# Editing an antibody Fv against the HSDR_N domain

The target is the type I restriction enzyme R protein N terminus (HSDR_N) from Bacteroidota.

Target sequence: MTELVQLNFSEKYQIRLKQAQDKLYIFCLIRKKWFVYTPEEWVRQHVLNYLITDLGYSTSAIALEVIVPITGMKKRADIVIYQKEKPLIMVECKAPHIGITQATFDQIARYNIILGSQFLMVTNGLNHFYCMMDFEQKRYNFLKELPKI

Starting Fv, numbered sequentially along each chain: VH: DVQLQESGPSLVKPSQTLSLTCSVTGDSITFNPWSWIRKFPGNRLEYMGYVDYDGDTDYNPSLKSRISITRDTSKNQYYLDLNSVTTEDTATYYCANFNFDYWGQGTLVTVSA VL: DIVLTQSPATLSVTPGNSVSLSCRASQSIFGNLHWYQQKSHESPRLLIKYADDRASGIPSRFRGRGRGTRFRLSINSVETEDFGMYFCQQQVILPTTFGGGTKLEIK

The two are predicted to dock like this:
């Protein structure tokens, strides 16, 4: 039996899991599909529930796997929340065993120069980090929380 | 106020298909999953399955080959079909939302020759 | 499937006394246990969600606790309307499952 890691999120999210053919599956409420369970997907589904349930964002405002065209390469933003058709929040999800470093933020900030979201979140499900972009000064400032709708 | 109401026959013969309707008022069935549950004589509850957003379904493996749950969003109704019934399918059938905080009144279905 | 085992099967009590009902899960479900009441000829009624969170309109004499594999529902000063069946339920891993129930009856 796969052991679920308890994350630093509410335990009251309705995350769907099922066992099938010797594999554990997890349901994505945005993509409306079952995926083979991974620790990163577990984190992602918690983040999605946090954004919707705790912060109040509409599912229609949330996009996954958003392509960010960066010079000769295409990178994908894990989660992007839009407000009035503009990106508001960009989120990067990591598996719980992966540490979050300054390099992580620098990389995401580079992607966000193209995307233009005002807020960033990086999480491994145990530690959550939030920041606000300052595009004029080309830097970011850490926050205690993301904005609520 | 959300309300659910089961309807359908109270008596079904063995080998036939048991077909029930759940009518939902006070909320749209379009965007949330909606479930069927049954209670056997002796007070054992069994989850049967749900129909989800966009019509996707999940069924209890114990019923997988016999069960079908469908919906009609224009009528705000969802349906249970249970094929090839036996007397062991005699139970009170409930519809409920996914979180089980709203339940129908239940309908007793007896499977008897 | 996650098996929920309720005990006792029947609990006889004089109104005014307090009782405690037990539910054990076959594997950890964290705090994801829900309690329902079903009186004769009625539908199940949600009492407690997520082990300890009373549903809307549920009297404070109903209290839930537990985590992991062991859960309890307490009823302080049982009232005559409290008699009936009590079920625990989990929805961590599908299929969702229910306990076998505890019948609370007048002594």
């Amino acid at each position: 039996m796969t052991e679920l890691v308890q994350l630093n999120f509410s335990e009251k999210y309705q995350i769907r899991l099922k066992q099938a053919q010797d594999k554990l599956y997890i349901f994505c409420l945005i993509r409306k599909k079952w995926f083979v369970y991974t620790p990163e997907e577990w984190v992602r589904q918690h983040v999605l529930n946090y954004l919707i349930t705790d912060l109040g964002y509409s599912t229609s405002a949330i996009a996954l796997e958003v392509i960010v065209p960066i010079t000769g390469m295409k990178k994908r933003a894990d989660i992007v929340i839009y407000q009035k058709e503009k990106p508001l929040i960009m989120v990067e999800c990591k598996a719980p065993h992966i540490g979050i470093t300054q390099a992580t933020f620098d990389q995401i900030a580079r992607y966000n120069i193209i995307l233009g979201s005002q807020f960033l979140m990086v999480t491994n499900g145990l530690n959550h980090f939030y920041c606000m972009m300052d595009f004029e000064q080309k830097r970011y400032n850490f926050l205690k929380e993301l904005p609520k709708i | 106020d959300v309300q659910l109401q089961e309807s359908g026959p109270s008596l079904v013969k063995p080998s036939q298909t048991l077909s029930l309707t759940c009518s939902v008022t006070g909320d749209s069935i379009t965007f949330n999953p909606w479930s069927w549950i049954r209670k056997f004589p002796g007070n054992r509850l069994e989850y049967m399955g749900y129909v989800d957003y966009d019509g996707d379904t999940d069924y209890n493996p114990s019923l997988k080959s016999r069960i079908s749950i469908t919906r009609d969003t224009s009528k705000n109704q969802y349906y249970l079909d249970l094929n090839s019934v036996t007397t062991e399918d005699t139970a009170t059938y409930y519809c409920a939302n996914f979180n089980f905080d709203y339940w129908g009144q239940g309908t007793l279905v007896t499977v008897s020759a | 499937d996650i098996v929920l085992t309720q005990s006792p099967a029947t609990l006889s009590v004089t109104p005014g006394n307090s009782v405690s009902l037990s539910c054990r899960a076959s594997q950890s479900i964290f705090g994801n246990l829900h309690w329902y009441q079903q009186k004769s000829h009625e539908s199940p009624r949600l009492l407690i969600k997520y082990a300890d969170d009373r549903a809307s309109g549920i009297p404070s004499r109903f209290r839930g606790r537990g985590r992991g594999t062991r859960f309890r529902l307490s009823i302080n000063s049982v009232e005559t309307e409290d008699f009936g069946m009590y079920f625990c339920q989990q929805q961590v891993i599908l299929p969702t499952t229910f306990g076998g129930g505890t019948k609370l009856e007048i002594k």

All structures here are computer models, and every binding outcome is a prediction drawn from them, not a measurement.

## VH F98→E

What VH F98→E produces is far weaker predicted binding, so the starting Fv remains the working design. F98, in CDR-H3, lies against target R16, whereas the mutant has no reliably modeled complex. Glutamate might seem a natural partner for arginine, but the position probably needs the ring's broad, nonpolar face.

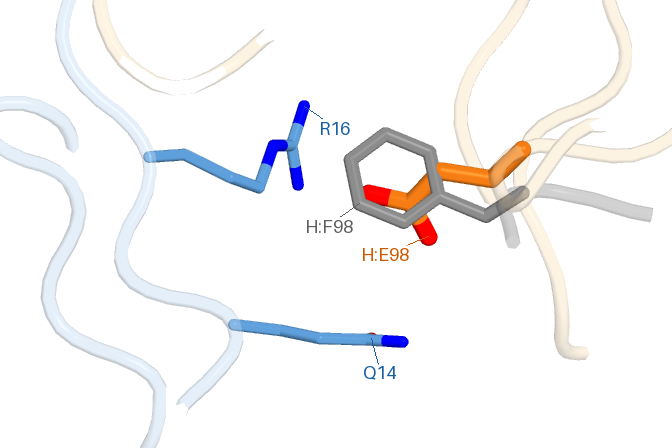
VH F98→E near target Q14 and R16, with the old side chain gray, the new one orange and target residues blue. In every panel, a dashed line is a polar contact in that particular model; a bond that most other predictions lack is treated as absent in the text.

## VH F31→R

Carrying VH F31→R, the binder is predicted to be severely impaired, and the edit is dropped. F31, in CDR-H1, has no consistent contact with the target, yet arginine leaves the docking uncertain. The contacts do not explain this.

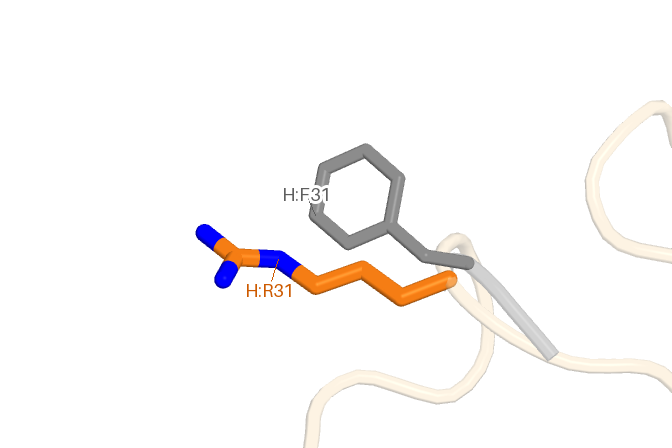
VH F31→R overlaid on the earlier design's pose, with no target residue near enough to draw.

## VL Y50→E

The binder bearing VL Y50→E falls far short of the working design in predicted binding and is set aside. This CDR-L2 tyrosine rests on target K12 and hydrogen-bonds to its backbone. With glutamate, no dependable binding mode emerges. Lysine has a long hydrocarbon stem beneath its charge, which a ring can probably cover better than an acid can.

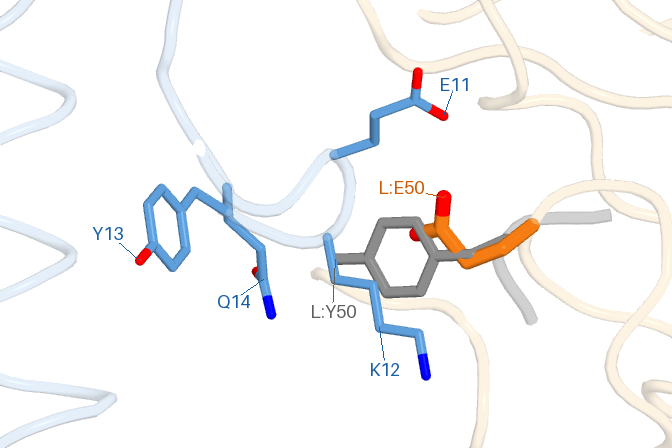
VL Y50→E beside target E11, K12, Y13 and Q14.

## VL V92→I

The predicted call on VL V92→I is enhanced binding, and this mutant becomes the working design. In CDR-L3, valine only grazes target L4, I15 and L17, while isoleucine forms a backbone-to-backbone hydrogen bond with L17. A side chain cannot make that bond itself, so the extra carbon presumably helps seat the loop against this hydrophobic patch. VL F30 also gains contact with target W42, although VL Y50 loses its hydrogen bond to target K12.

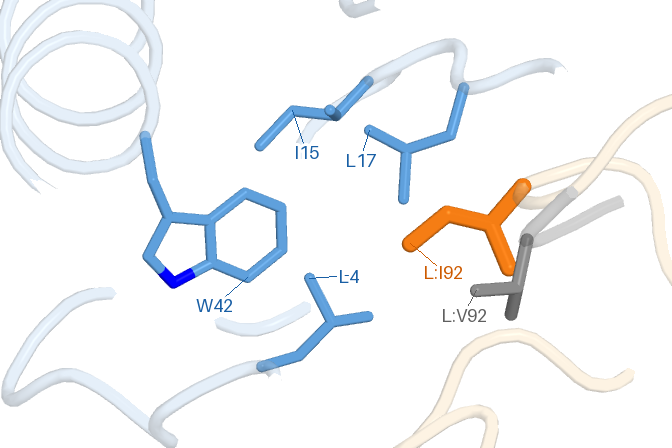
VL V92→I among target L4, I15, L17 and W42.

## VH P33→E

The VH P33→E mutant is predicted to bind more tightly than the working design, and it takes over that role. The CDR-H1 proline hardly reaches target R16, but glutamate forms a salt bridge with it. VH D52 gives up its own bridge to R16, and VH Y53 leaves target K32, while packing grows between VL and target E11, K12 and I15. Position 33 appears to be the better place from which to pair with the arginine.

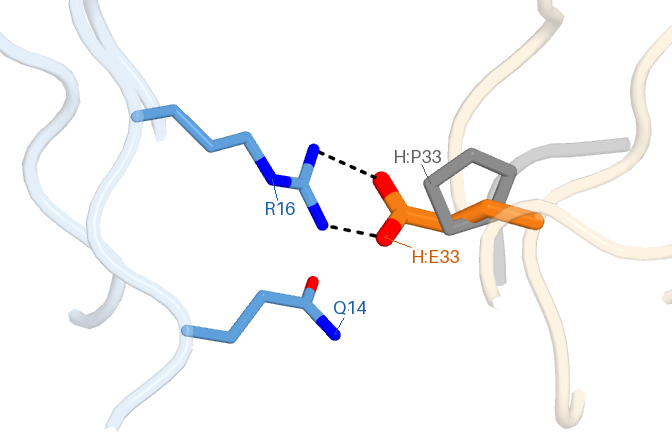
VH P33→E with target Q14 and R16.

## VL I93→S

With VL I93→S, binding is expected to decrease sharply, so isoleucine stays. This CDR-L3 residue packs against target L17, which serine scarcely contacts. Neighboring VL I92 picks up packing on L17, but that apparently cannot make up for a small, polar side chain facing a leucine.

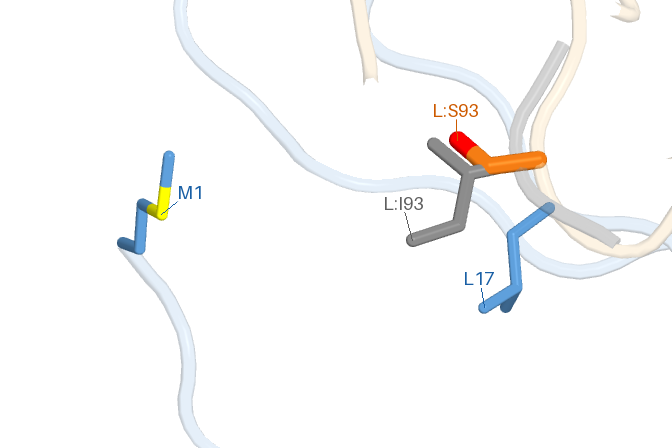
VL I93→S near target M1 and L17.

## VL I93→Y

What VL I93→Y yields is essentially unaltered predicted binding, and the working design keeps I93. Tyrosine preserves the packing on target L17, with VL I92 joining in, while framework residue VL R67 loses its hydrogen bond to target Q6. Taken with serine, this suggests that position 93 needs nonpolar bulk but is flexible about shape.

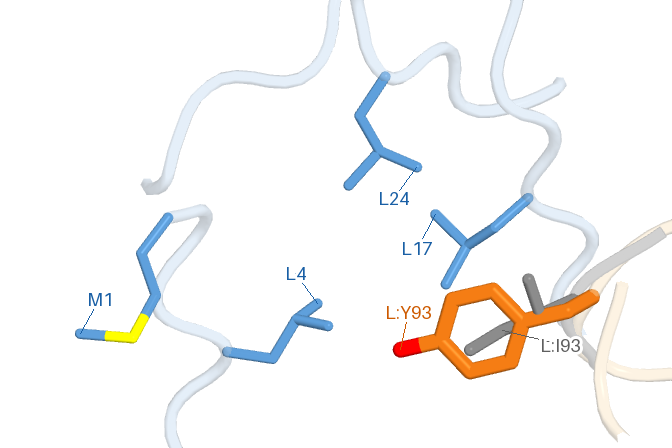
VL I93→Y with target M1, L4, L17 and L24.

## VL I92→G

Carrying VL I92→G, the binder is greatly impaired in predicted binding, and the edit is discarded. Isoleucine packs on target I15 and makes the backbone bond to L17, whereas glycine only brushes both. VL F30 and G31 also lose their hold on target E11, and VL Y50 on target Y13. Removing the side chain probably leaves a gap and loosens the loop.

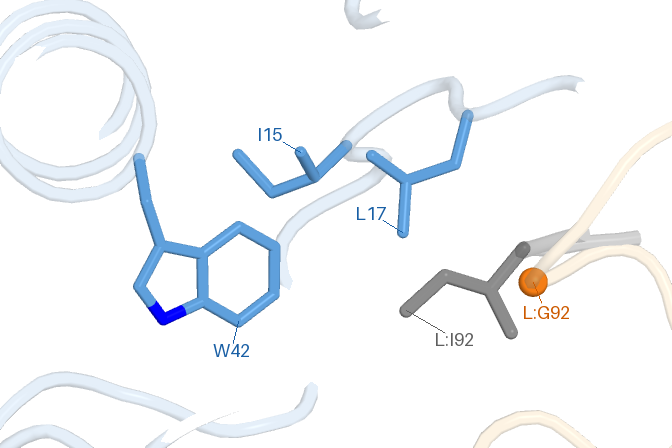
VL I92→G facing target I15, L17 and W42.

## VL F30→K

The binder bearing VL F30→K is predicted to underperform the working design, which stands. In CDR-L1, F30 contacts target L4, Q6, E11 and W42. Lysine keeps L4 and W42 and hydrogen-bonds to Q6, but forms no salt bridge with E11. The VL G31 backbone bond to E11 and the VL I92 packing on target I15 disappear. A charge seems ill suited to this partly hydrophobic surface.

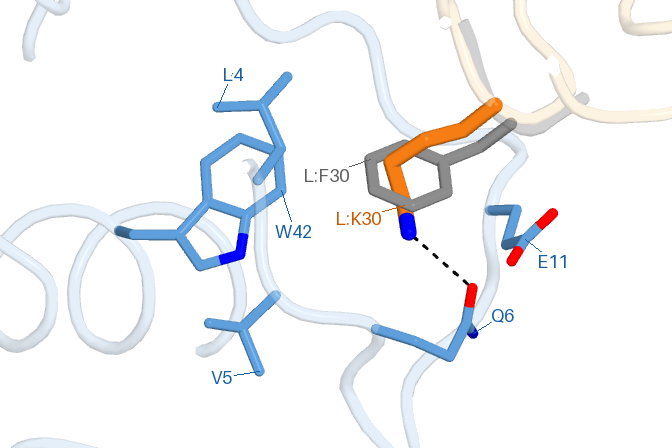
VL F30→K among target L4, V5, Q6, E11 and W42.

## VL F30→L

For VL F30→L, the prediction is stronger binding, making this the new working design. Leucine retains the packing on target L4, Q6 and W42, and VL L94 gains contact with target K18. Position 30 and VL G31 both let go of target E11, and VL D53 loses its salt bridge to target K12.

Because the lysine mutant sheds the same E11 contacts, their loss alone is unlikely to explain its decline. A compact, uncharged side chain may simply fit best, though the contacts do not fully account for the gain.

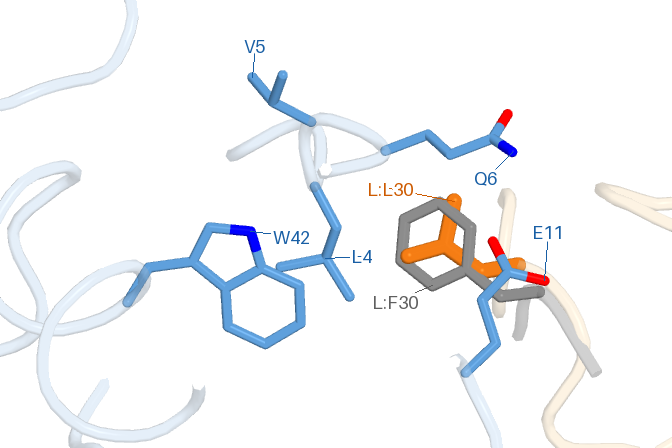
VL F30→L among target L4, V5, Q6, E11 and W42.

## VH D58→W

The VH D58→W mutant is predicted to bind less tightly than the working design and is not kept. The CDR-H2 aspartate forms a salt bridge with target K18, which tryptophan only skims, and VH Y50 loses its hydrogen bond to target R16. Contacts with target E11 and K12 return on the VL side without offsetting this. Here, charge pairing appears to matter more than size.

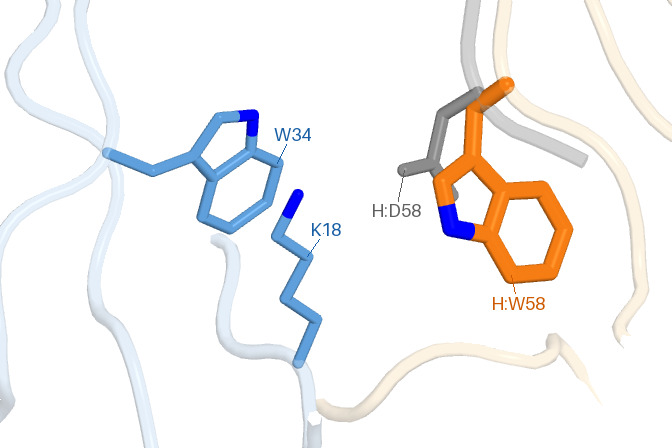
VH D58→W near target K18 and W34.

## VH D54→E

Once VH D54→E is made, binding is expected to stay about level, so D54 remains. Either acid at this CDR-H2 position forms a salt bridge with target K32. Glutamate adds some packing, and VL D53 regains its bridge to target K12, with no clear benefit. The flexible K32 can presumably accommodate either length.

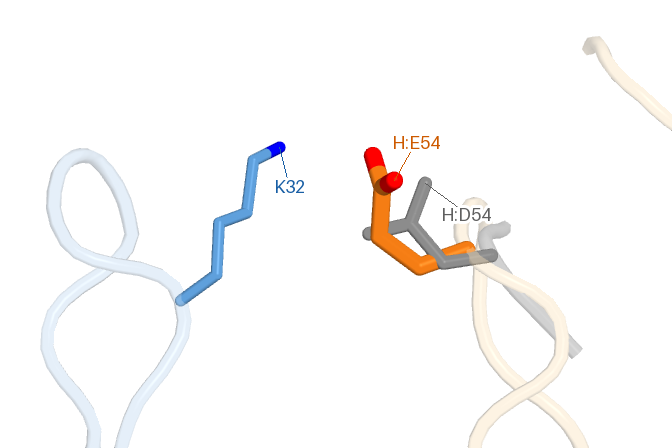
VH D54→E beside target K32.

## VL D53→E

What VL D53→E brings is little change in predicted binding, and it is not carried forward. In the working design, this CDR-L2 aspartate sits at the margin of target K12. The longer glutamate reaches it to form a salt bridge, while VH F98 loses contact with target Q14. The changes may cancel, or the bridge may be worth little.

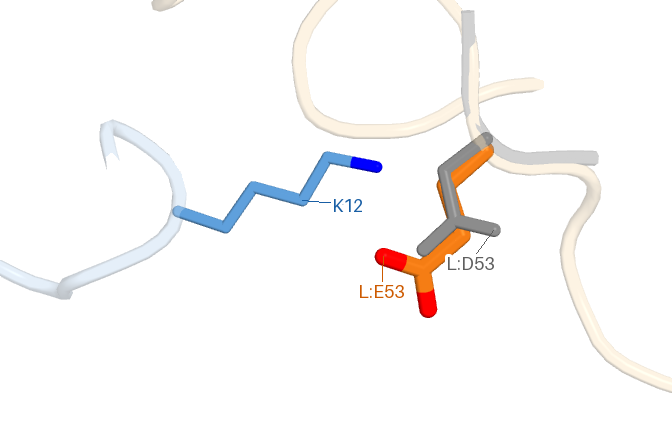
VL D53→E beside target K12.

## VL L94→E

Carrying VL L94→E, the binder is predicted to be impaired, so leucine is retained. This CDR-L3 residue makes a backbone bond with target L17 and packs on K18 and W34. Glutamate keeps the L17 and W34 contacts and adds a salt bridge to target R16. However, it gives up the K18 packing, and VH D58 loses its bridge to that lysine. R16 already pairs with VH E33, so another acid probably adds less than is lost at K18.

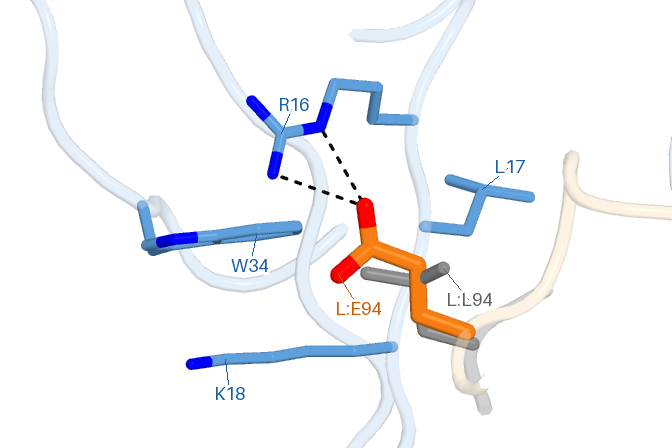
VL L94→E with target R16, L17, K18 and W34.

## VL I92→H

The binder bearing VL I92→H trails the working design by a wide predicted margin, and the edit is rejected. Isoleucine here has the backbone bond to target L17 and packs on W42. Histidine loses both and contacts target L4, which VL L30 no longer touches. With valine and glycine also faring worse than isoleucine, the site seems to demand both a particular size and a nonpolar character.

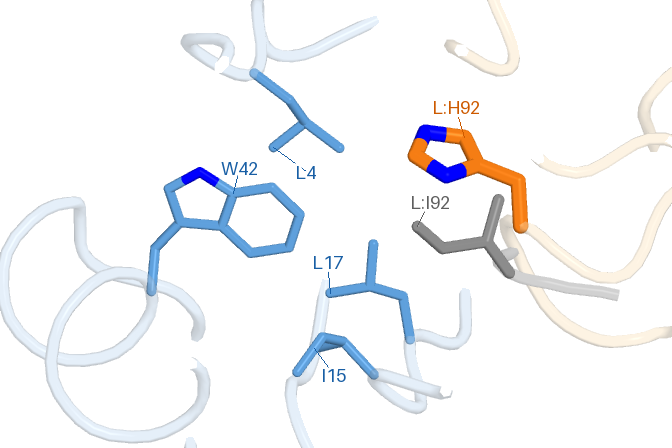
VL I92→H among target L4, I15, L17 and W42.

## VL Y50→G

The predicted call on VL Y50→G is reduced binding, and tyrosine stays. Glycine all but loses the packing on target K12, VH F98 slips off target Q14, and VL L30 off target L4. A restored salt bridge from VL D53 to K12 does not compensate. Glutamate's larger penalty, on an earlier design, suggests that the ring is useful and that an acid here carries an added cost.

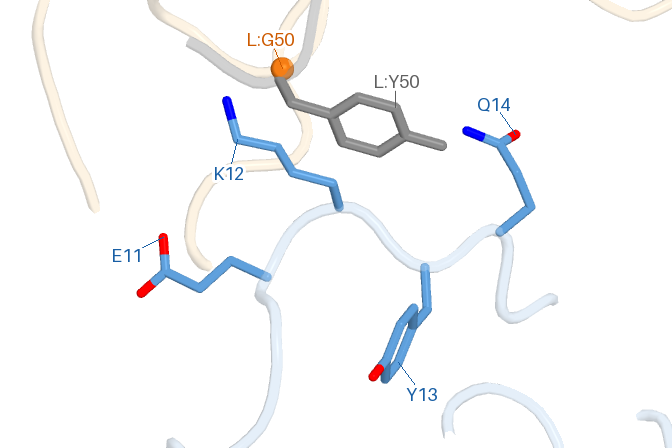
VL Y50→G beside target E11, K12, Y13 and Q14.

## The resulting design

The best design overall combines VH P33→E with VL V92→I/F30→L. It is predicted to bind far better than the starting Fv, through a confidently modeled interface.

Final sequence: VH: DVQLQESGPSLVKPSQTLSLTCSVTGDSITFNEWSWIRKFPGNRLEYMGYVDYDGDTDYNPSLKSRISITRDTSKNQYYLDLNSVTTEDTATYYCANFNFDYWGQGTLVTVSA VL: DIVLTQSPATLSVTPGNSVSLSCRASQSILGNLHWYQQKSHESPRLLIKYADDRASGIPSRFRGRGRGTRFRLSINSVETEDFGMYFCQQQIILPTTFGGGTKLEIK

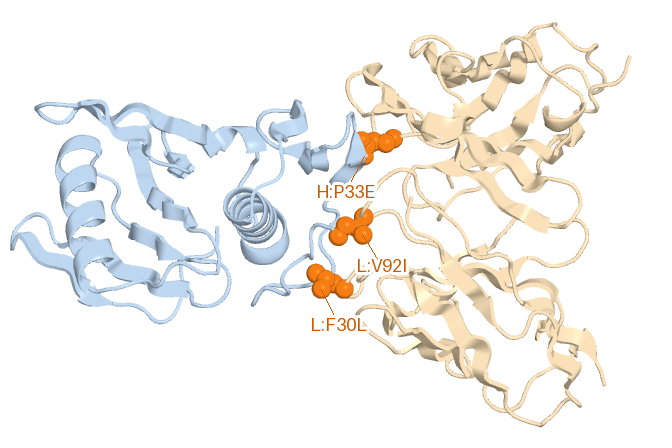
The whole final complex, with the target pale blue, the binder pale orange and side chains that differ from the start as orange spheres.

## What this target wants from a binder

The predictions favor nonpolar VL side chains against the target's L4, L17, W34 and W42. That means leucine at VL 30, isoleucine at 92, a bulky residue such as isoleucine or tyrosine at 93, and leucine at 94. The backbones of VL 92 and 94 hydrogen-bond to target L17.

For the target's basic residues, the models favor well-placed acids: VH E33 for R16, VH D58 for K18, and either acid at VH 54 for K32. They also favor keeping the rings of VH F98 against R16 and VL Y50 against K12. Polar contacts from VH Y50 and N99 and from VL D52 and R67 complete the modeled interface, though these positions are untested.

The predictions argue against swapping packing residues for charged ones, even when a salt bridge looks available. They also disfavor shrinking VL 50, 92 or 93, placing histidine at VL 92 or tryptophan at VH 58, and introducing arginine at VH 31, despite that position's lack of steady contact with the target.